Side-chain changes in an antibody against an archaeal DsrE family protein

A methionine sits exposed on a helix of the target, a DsrE family protein from Archaea. With a nearby valine and alanine, it forms a small hydrophobic patch in a surface otherwise rich in charged side chains, most of them acidic. The binder is an antibody Fv, made of a heavy (VH) and a light (VL) variable domain. All the complexes described here are computed models, and the binding outcomes are predicted from them, not measured.

Target sequence: MTDKKDLLVIISSSDREKILTALMYARNTHKYEWMGKVRVVFFGPAQRVLVDDAEIASEVDSMVTMVEPVACKYISDRDDLSEMTSKIGVRVEYVGTIIADYINRGFVPMVW

Starting design: VH: EVTLKESGPALVKPTQTLTLTCTFSGFSSSIEDIAVGWIRQPPGKALEWLANIDYNNRKYYNPSLKNRLTISKDTSKNQVVLTMTNMDPVDTATYYCARIMLNMLYVWGQGTMVTVSS VL: DIQMTQSPSSLSASVGDRVTITCLASEDIKKLLAWYQQKPGKAPKLLIYASSKLQSGVPSRFSGSGSGTDYTLTISSLQPEDFATYYCQQSKSKPMTFGGGTKVEIK

The predicted pose of the binder on its target:
């Protein structure tokens, strides 16, 4: 029986370097099987950076099948980000219940 | 749906300063957090990039014109403003503003023609 | 700054022709390249982003490819509405930089 925990990476910071570091950790954790499942949620100012920064968007696009990223629909619709967020490959959903569901299923949350 | 519209004088005399305004509509949040670029096109000629102002208010200018250009945001009016000093007849062009997403020109305004002549 | 060299500067073609336009970047842009179409008297519009992804509403006869420094826009079967000027633009680094444009004219 494996004791590996599942990881939920919540990316909220508008700091480019923090976003890139969070994505690198999520990618490596998945790649090297340091933990079980890895999932990414964009929730907050990071959502604007996601659609404005081509390098970050490209990195996320390359990870879509690995980490199944989701961005908050409320913020995305409010700030007119939803079309571009979807084009990157990130689902746009109300994330409050999604985050809660991950945590209730035993995912360890990590906020960046 | 976000739309952009350029406004400014159609005619400018040589040596005068051109002021162009890009007005956003259909946007529900402050323009402080969006990136905007300005591009011009002389009649029958290629596109020429002028300036960008990004979501963190960093400003980038075309090096050949940088001493003549200033870009800024007026968040109270949902406007981005470009000024270009010391206008010359060779600056006659259509001027476009555009919303930048993923470091590209995602949505363009219709453009405004500026003629520089005495 | 990353320099973009676009070729050819113009070409003449007939309806139904396959048209290929190339862009060369001065350094690796990791497929972060956009293509714009501009019809006479109109503002440019985005056709392709990230080298090969079609913008909404763009016909499937348009395709983009390339990697590293070499990129290509292809129109598989030229239509009357495709006679326009095309520009590439690298989106990897700030400031963004453009190719010189390719005017596609009726033969």
């Amino acid at each position: 029986m494996t004791d590996k925990k599942d990881l939920l990476v919540i990316i909220s910071s508008s700091d480019r370097e923090k976003i890139l570091t969070a994505l690198m950790y999520a990618r490596n954790t998945h790649k090297y099987e340091w933990m079980g499942k890895v999932r990414v949620v964009f929730f907050g100012p990071a959502q604007r950076v996601l659609v404005d920064d081509a390098e970050i968007a490209s990195e996320v696009d390359s990870m879509v099948t690995m980490v199944e990223p989701v961005a908050c629909k409320y913020i995305s619709d409010r700030d007119d980000l939803s079309e571009m967020t979807s084009k990157i490959g990130v689902r746009v959903e109300y994330v409050g219940t999604i985050i809660a569901d991950y945590i209730n299923r035993g995912f360890v949350p990590m906020v960046w | 749906e976000v739309t952009l519209k350029e406004s400014g004088p159609a005619l400018v005399k040589p040596t005068q300063t051109l002021t162009l305004t890009c007005t956003f509509s259909g946007f529900s949040s402050s323009i402080e957090d969006i990136a905007v670029g300005w591009i011009r096109q002389p009649p029958g000629k290629a596109l020429e990039w002028l300036a960008n102002i990004d979501y963190n208010n960093r400003k980038y200018y075309n090096p050949s014109l940088k001493n003549r250009l200033t870009i800024s945001k007026d968040t109270s009016k949902n406007q981005v403003v470009l000024t270009m000093t010391n206008m010359d007849p060779v600056d006659t062009a259509t001027y476009y503003c555009a919303r930048i997403m993923l470091n590209m020109l995602y949505v363009w305004g219709q453009g405004t023609m500026v003629t520089v002549s005495s | 700054d990353i320099q973009m060299t676009q070729s050819p500067s113009s070409l003449s073609a007939s309806v139904g022709d396959r048209v290929t336009i190339t862009c060369l970047a001065s350094e690796d842009i990791k497929k972060l390249l956009a293509w714009y179409q501009q019809k006479p008297g109109k503002a440019p519009k985005l056709l392709i982003y990230a080298s090969s992804k079609l913008q909404s509403g763009v016909p499937s006869r348009f395709s983009g490819s390339g990697s590293g420094t070499d990129y290509t826009l292809t129109i598989s079967s030229l239509q009357p509405e495709d006679f326009a000027t095309y520009y590439c633009q690298q989106s990897k680094s700030k400031p963004m930089t453009f190719g010189g444009g390719t005017k596609v004219e009726i033969k």

Numbering runs sequentially along each chain and follows no antibody scheme. Binder residues carry the prefix VH or VL, and unprefixed residues belong to the target. At the start, CDR-H3 lays VH M101 and VH L102 over V51 and M84, while CDR-H1 and CDR-H2 reach toward R48 and its surroundings. Each variant is made from the best design so far, called the parent, and compared with it.

The first change is VH S29A in CDR-H1, where the serine hydrogen bonds to D79. The calculation strongly favors it, and it becomes the parent. Alanine rests against D79 instead. Elsewhere, VL L32 gains contact with E55 and VL K94 forms a salt bridge with D52, while VH S28 loses its hydrogen bond to the R78 backbone and VL Y49 leaves K87. Such scattered effects suggest that the smaller side chain lets the whole Fv settle differently.

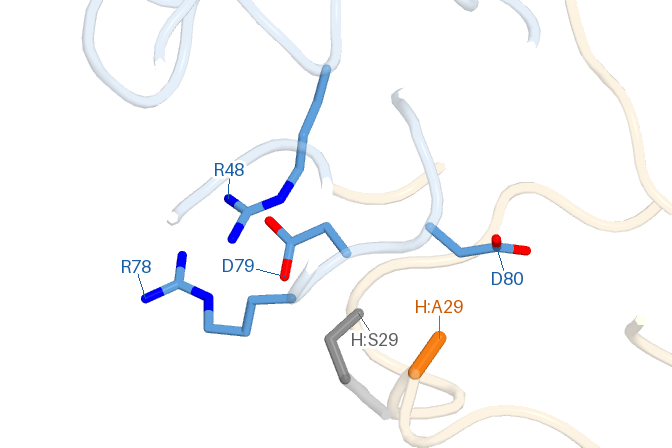
VH S29A is shown with the old side chain in gray, the new one in orange, and target residues R48, R78, D79 and D80 in blue. Each close-up shows one of several predicted models, with close polar atoms joined by dashes; the text counts only contacts that most of the models share.

VH N103Q lengthens a CDR-H3 residue whose backbone hydrogen bonds to the backbone of D52. This variant ranks far worse, so asparagine stays. Glutamine only grazes D52 and A54, and the bond is gone. Even a main-chain bond can depend on a side chain, probably because the side chain influences how the loop lies.

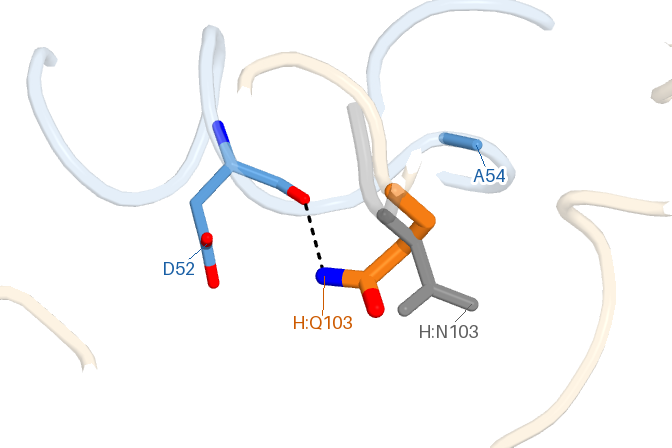
VH N103Q is shown beside target residues D52 and A54.

In CDR-H2, VH N56Q makes the same substitution at a residue that just brushes S14. It is predicted to be harmless but no real help, and the parent is kept. Glutamine finds no lasting partner. Elsewhere, VH L102 reaches I88, and VL Y49 and VL Q55 reach K87, showing that added contacts need not improve a design.

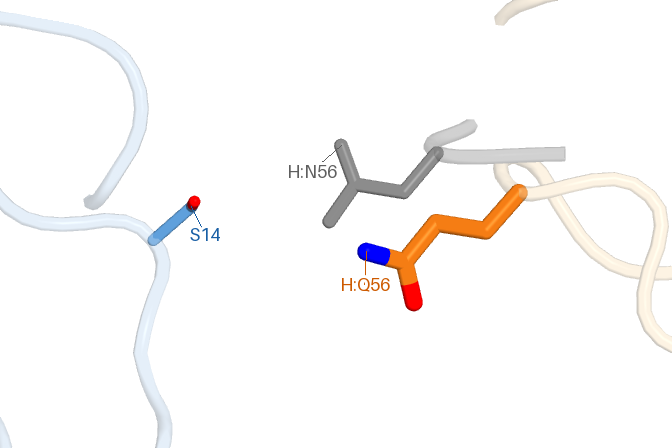
VH N56Q appears with target residue S14.

VL S91D puts a carboxylate in CDR-L3, where serine makes only glancing contact with A54. The variant comes out far behind in the prediction and is dropped. The model cannot place this binder reliably, so there are no new contacts to read. One plausible cause is the cost of bringing a negative charge near the acidic stretch of D52, D53 and E55.

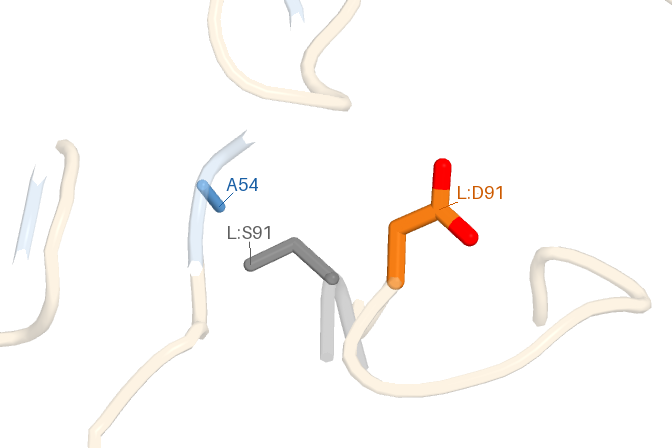
VL S91D is drawn next to target residue A54.

VH A29Y places a large aromatic ring where alanine lies against D79. It ranks worse, and alanine is retained. Tyrosine holds no steady contact with the target, and the salt bridge from VL K94 to D52 disappears, although VL Q55 gains a hydrogen bond to K87. Taken with the serine result, this suggests that the position suits a small nonpolar residue.

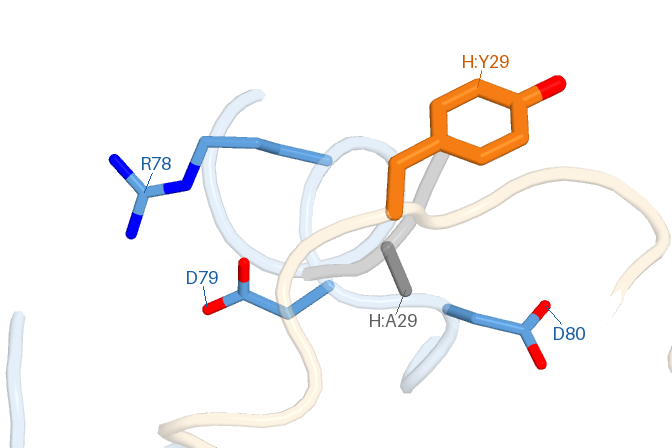
VH A29Y is shown with target residues R78, D79 and D80.

VH M101R replaces the CDR-H3 methionine that covers V51 and M84. The calculation disfavors it, and the parent stands. Arginine still touches M84 but leaves V51, and it hydrogen bonds to the D80 backbone while VH R99 loses its own bond there. The VL K94 salt bridge also goes, and VL Q55 again bonds to K87. The change seems to trade hydrophobic cover for a polar contact the loop already had.

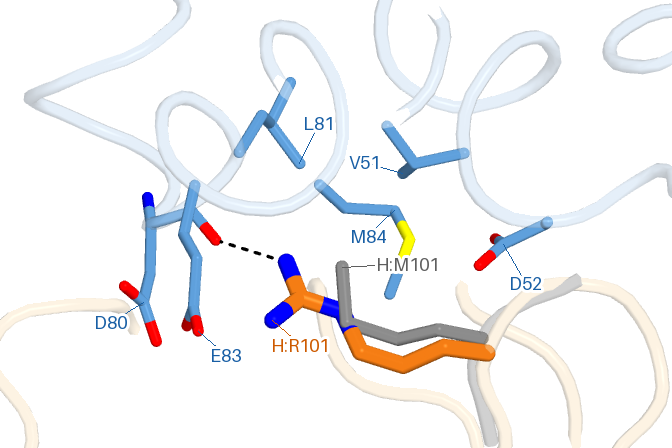
VH M101R appears among target residues V51, D52, D80, L81, E83 and M84.

Further along CDR-H3, VH Y106R replaces a tyrosine that hydrogen bonds to E83 and leans on M84. This is predicted to be very harmful and is not kept. No dependable arrangement of the complex emerges. Arginine could in principle pair with E83, but it is probably a poor substitute for a ring against methionine.

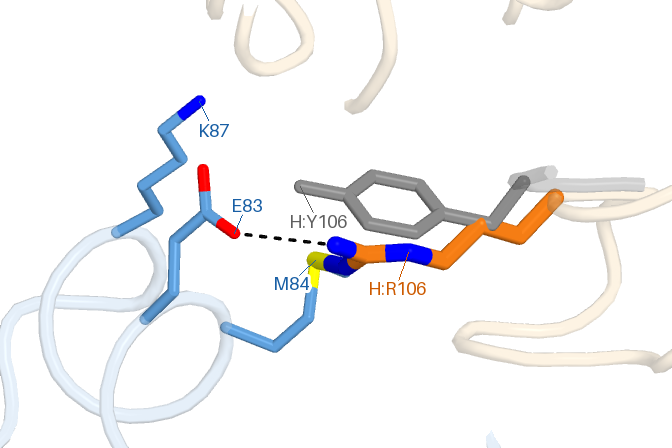
VH Y106R is drawn with target residues E83, M84 and K87.

VL K53H alters the CDR-L2 lysine that forms a salt bridge with D61. It ranks far worse, so lysine remains. The binder's placement is again uncertain. Histidine is shorter and mostly uncharged at neutral pH, which makes loss of the salt bridge a likely explanation.

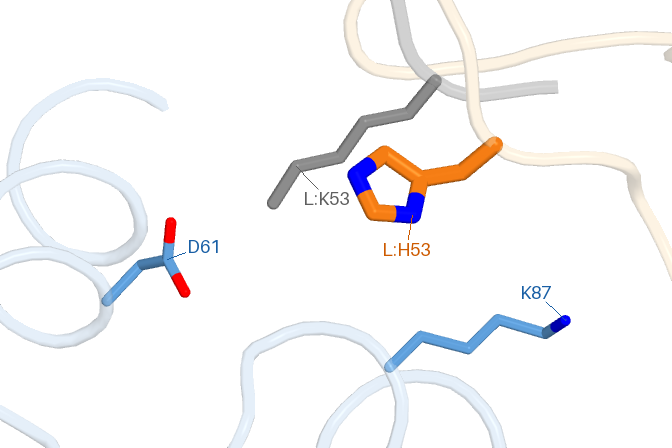
VL K53H is shown near target residues D61 and K87.

VH Y55R changes a CDR-H2 tyrosine that lies across R48, V49 and D52. The variant falls behind in the prediction and is set aside. Arginine makes a salt bridge with D52 but also brings its positive charge close to R48. The salt bridge from VH D33 to R48 is lost, as are the VH N103 backbone bond and the contact of VL L32 with E55. New packing at A57 and K87 apparently does not make up for the repulsion and these losses.

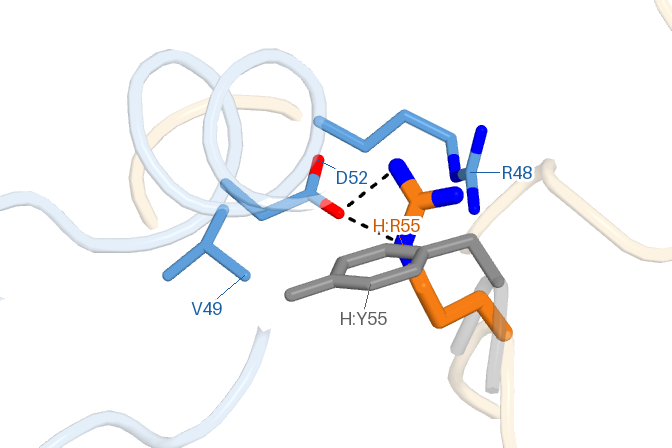
VH Y55R appears with target residues R48, V49 and D52.

VH Y55V swaps the same tyrosine, over R48, V49 and D52, for a small branched residue. This variant ranks better and becomes the parent. Valine keeps those contacts, and the neighboring VH N56 gains a hydrogen bond to the S14 backbone. A compact, neutral side chain may fit between the opposite charges while letting the loop approach more closely.

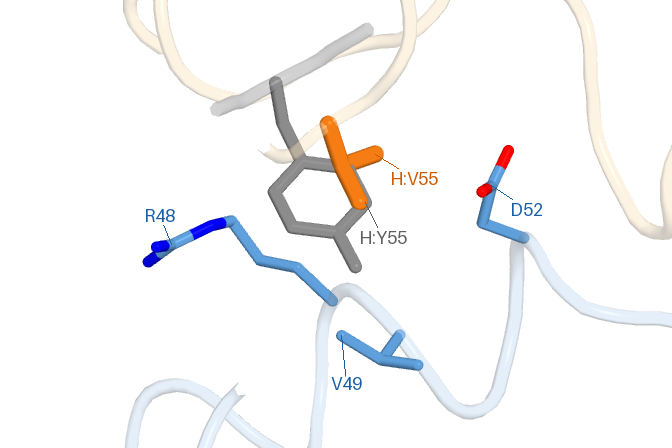
VH Y55V appears with target residues R48, V49 and D52.

VH N103Y introduces a ring at the CDR-H3 asparagine whose backbone pairs with that of D52. It is strongly disfavored by the calculation and is discarded. The modeled complex is too uncertain to interpret, though the result fits the earlier suggestion that a larger residue disturbs this loop.

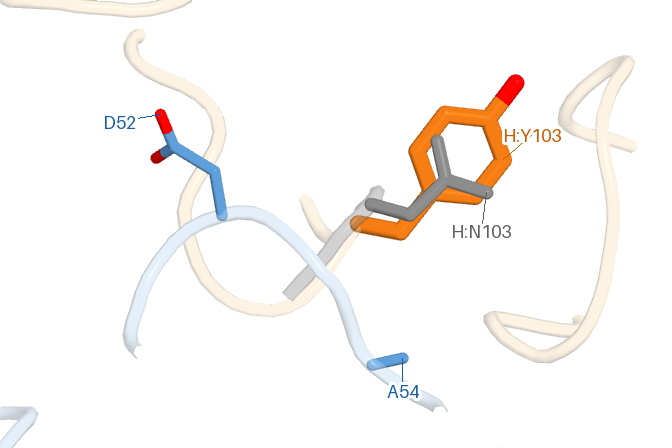
VH N103Y is drawn beside target residues D52 and A54.

VH N56L removes the CDR-H2 amide at a position that now hydrogen bonds to the S14 backbone. The change is predicted to be harmful, and asparagine stays. Leucine only skims S14 and V49, and its side chain cannot hydrogen bond. Glutamine may have been tolerated earlier because it is polar, or because that parent had no such bond to lose.

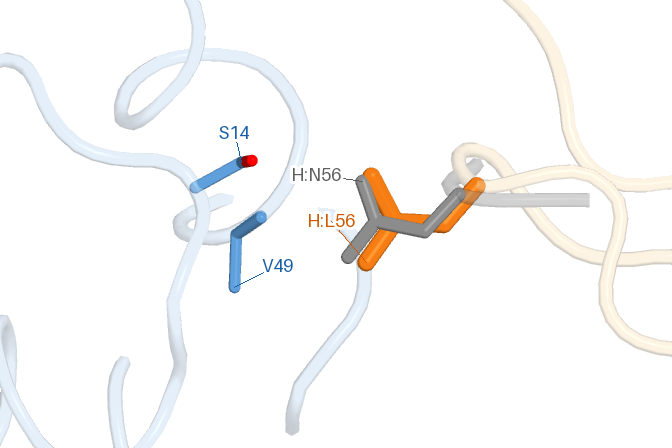
VH N56L is shown with target residues S14 and V49.

VH N103Q is now made in the parent carrying VH V55, where the asparagine still pairs with the D52 backbone. It ranks worse, though less severely than before, and is not adopted. This time glutamine preserves the backbone bond and also touches D53. The contacts do not explain the result, so losing that bond cannot be the whole reason asparagine is preferred.

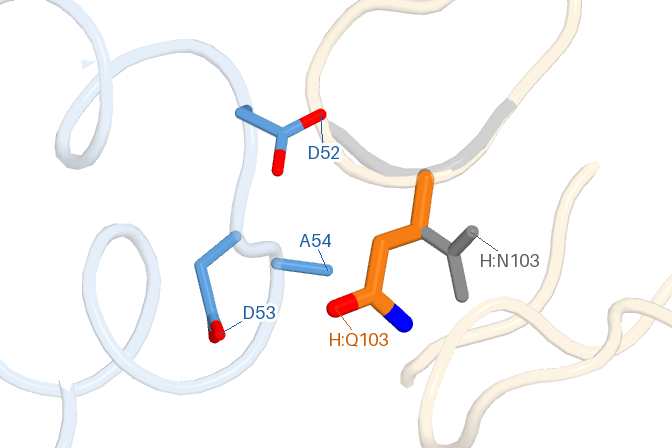
VH N103Q is shown beside target residues D52, D53 and A54.

VH D33Y replaces a CDR-H1 aspartate that lies against R48 and forms a salt bridge with it, while also sitting near the like charge of D79. The variant comes out ahead in the prediction and becomes the parent. Tyrosine packs against both R48 and D79, VH A29 loses its contact with D79, and VL K30 gains a salt bridge with E55. Relief of repulsion and broader packing probably outweigh the lost ion pair.

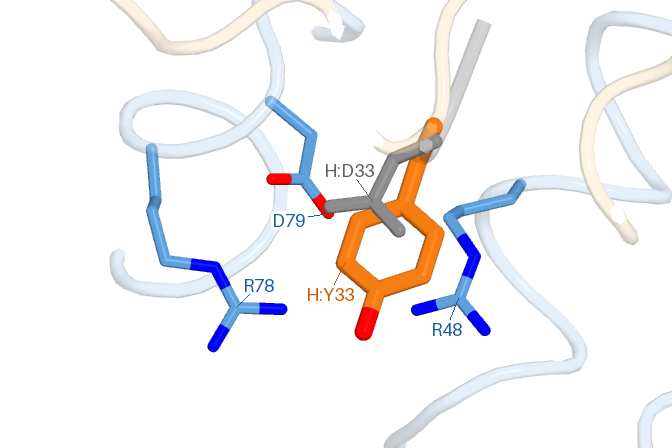
VH D33Y is drawn with target residues R48, R78 and D79.

VH F27H puts a smaller, more polar ring in place of the CDR-H1 phenylalanine resting on D80. It ranks about level with the parent, which is kept. Histidine makes no lasting target contact, and the VL K30 salt bridge is lost, suggesting that neither interaction matters much.

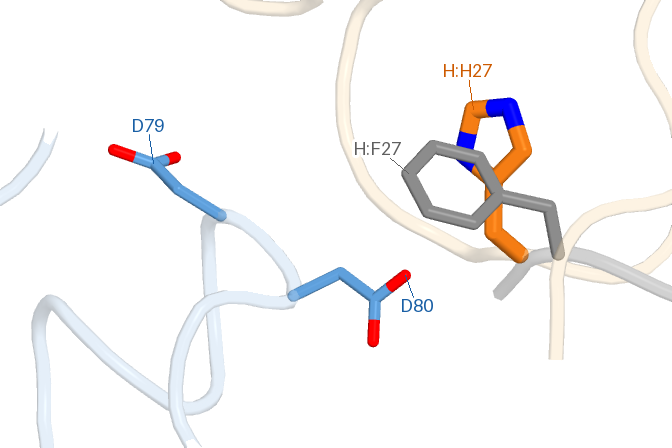
VH F27H appears near target residues D79 and D80.

The best design carries VH S29A, VH D33Y and VH Y55V. It ranks far better than the starting design, and its interface is modeled with confidence.

Final design: VH: EVTLKESGPALVKPTQTLTLTCTFSGFSASIEYIAVGWIRQPPGKALEWLANIDVNNRKYYNPSLKNRLTISKDTSKNQVVLTMTNMDPVDTATYYCARIMLNMLYVWGQGTMVTVSS VL: DIQMTQSPSSLSASVGDRVTITCLASEDIKKLLAWYQQKPGKAPKLLIYASSKLQSGVPSRFSGSGSGTDYTLTISSLQPEDFATYYCQQSKSKPMTFGGGTKVEIK

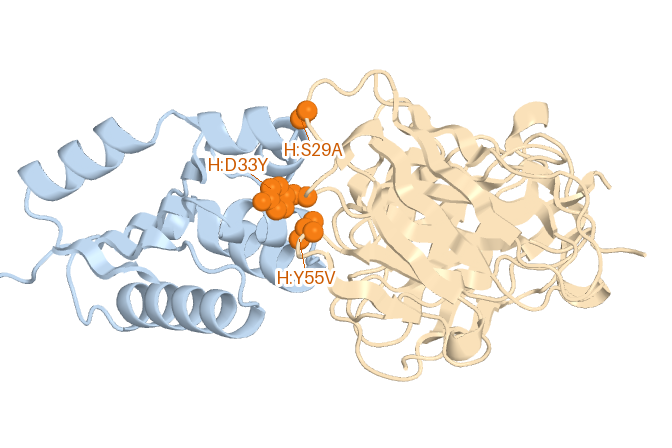
The whole final complex is shown with the target in pale blue, the binder in pale orange, and the side chains from VH S29A, VH D33Y and VH Y55V as orange spheres.

For this target, the predictions favor a binder centered on a hydrophobic CDR-H3. VH M101, VH L102 and VH Y106 together cover V51, A54 and M84, while the backbones of VH L102 and VH N103 pair with the target's main chain around V51 and D52. Arginine is disfavored at VH 101 and VH 106, and asparagine is preferred to the larger glutamine or tyrosine at VH 103.

Around that center, the favored design sets positive side chains against acidic ones: VH R99 with D80, VL K53 with D61, VL K94 with D52 and, apparently less important, VL K30 with E55. Only VL K53 is tested directly, and histidine is a poor replacement. An added negative charge at VL 91 is also best avoided.

Where R48 lies near D52 and D79, the predictions favor neutral side chains, with compact valine at VH 55 and tyrosine at VH 33, likely because a charge that attracts one neighbor repels another. They also favor a small alanine at VH 29 and a polar amide at VH 56, although the latter's bond to S14 is not a steady feature of the final model.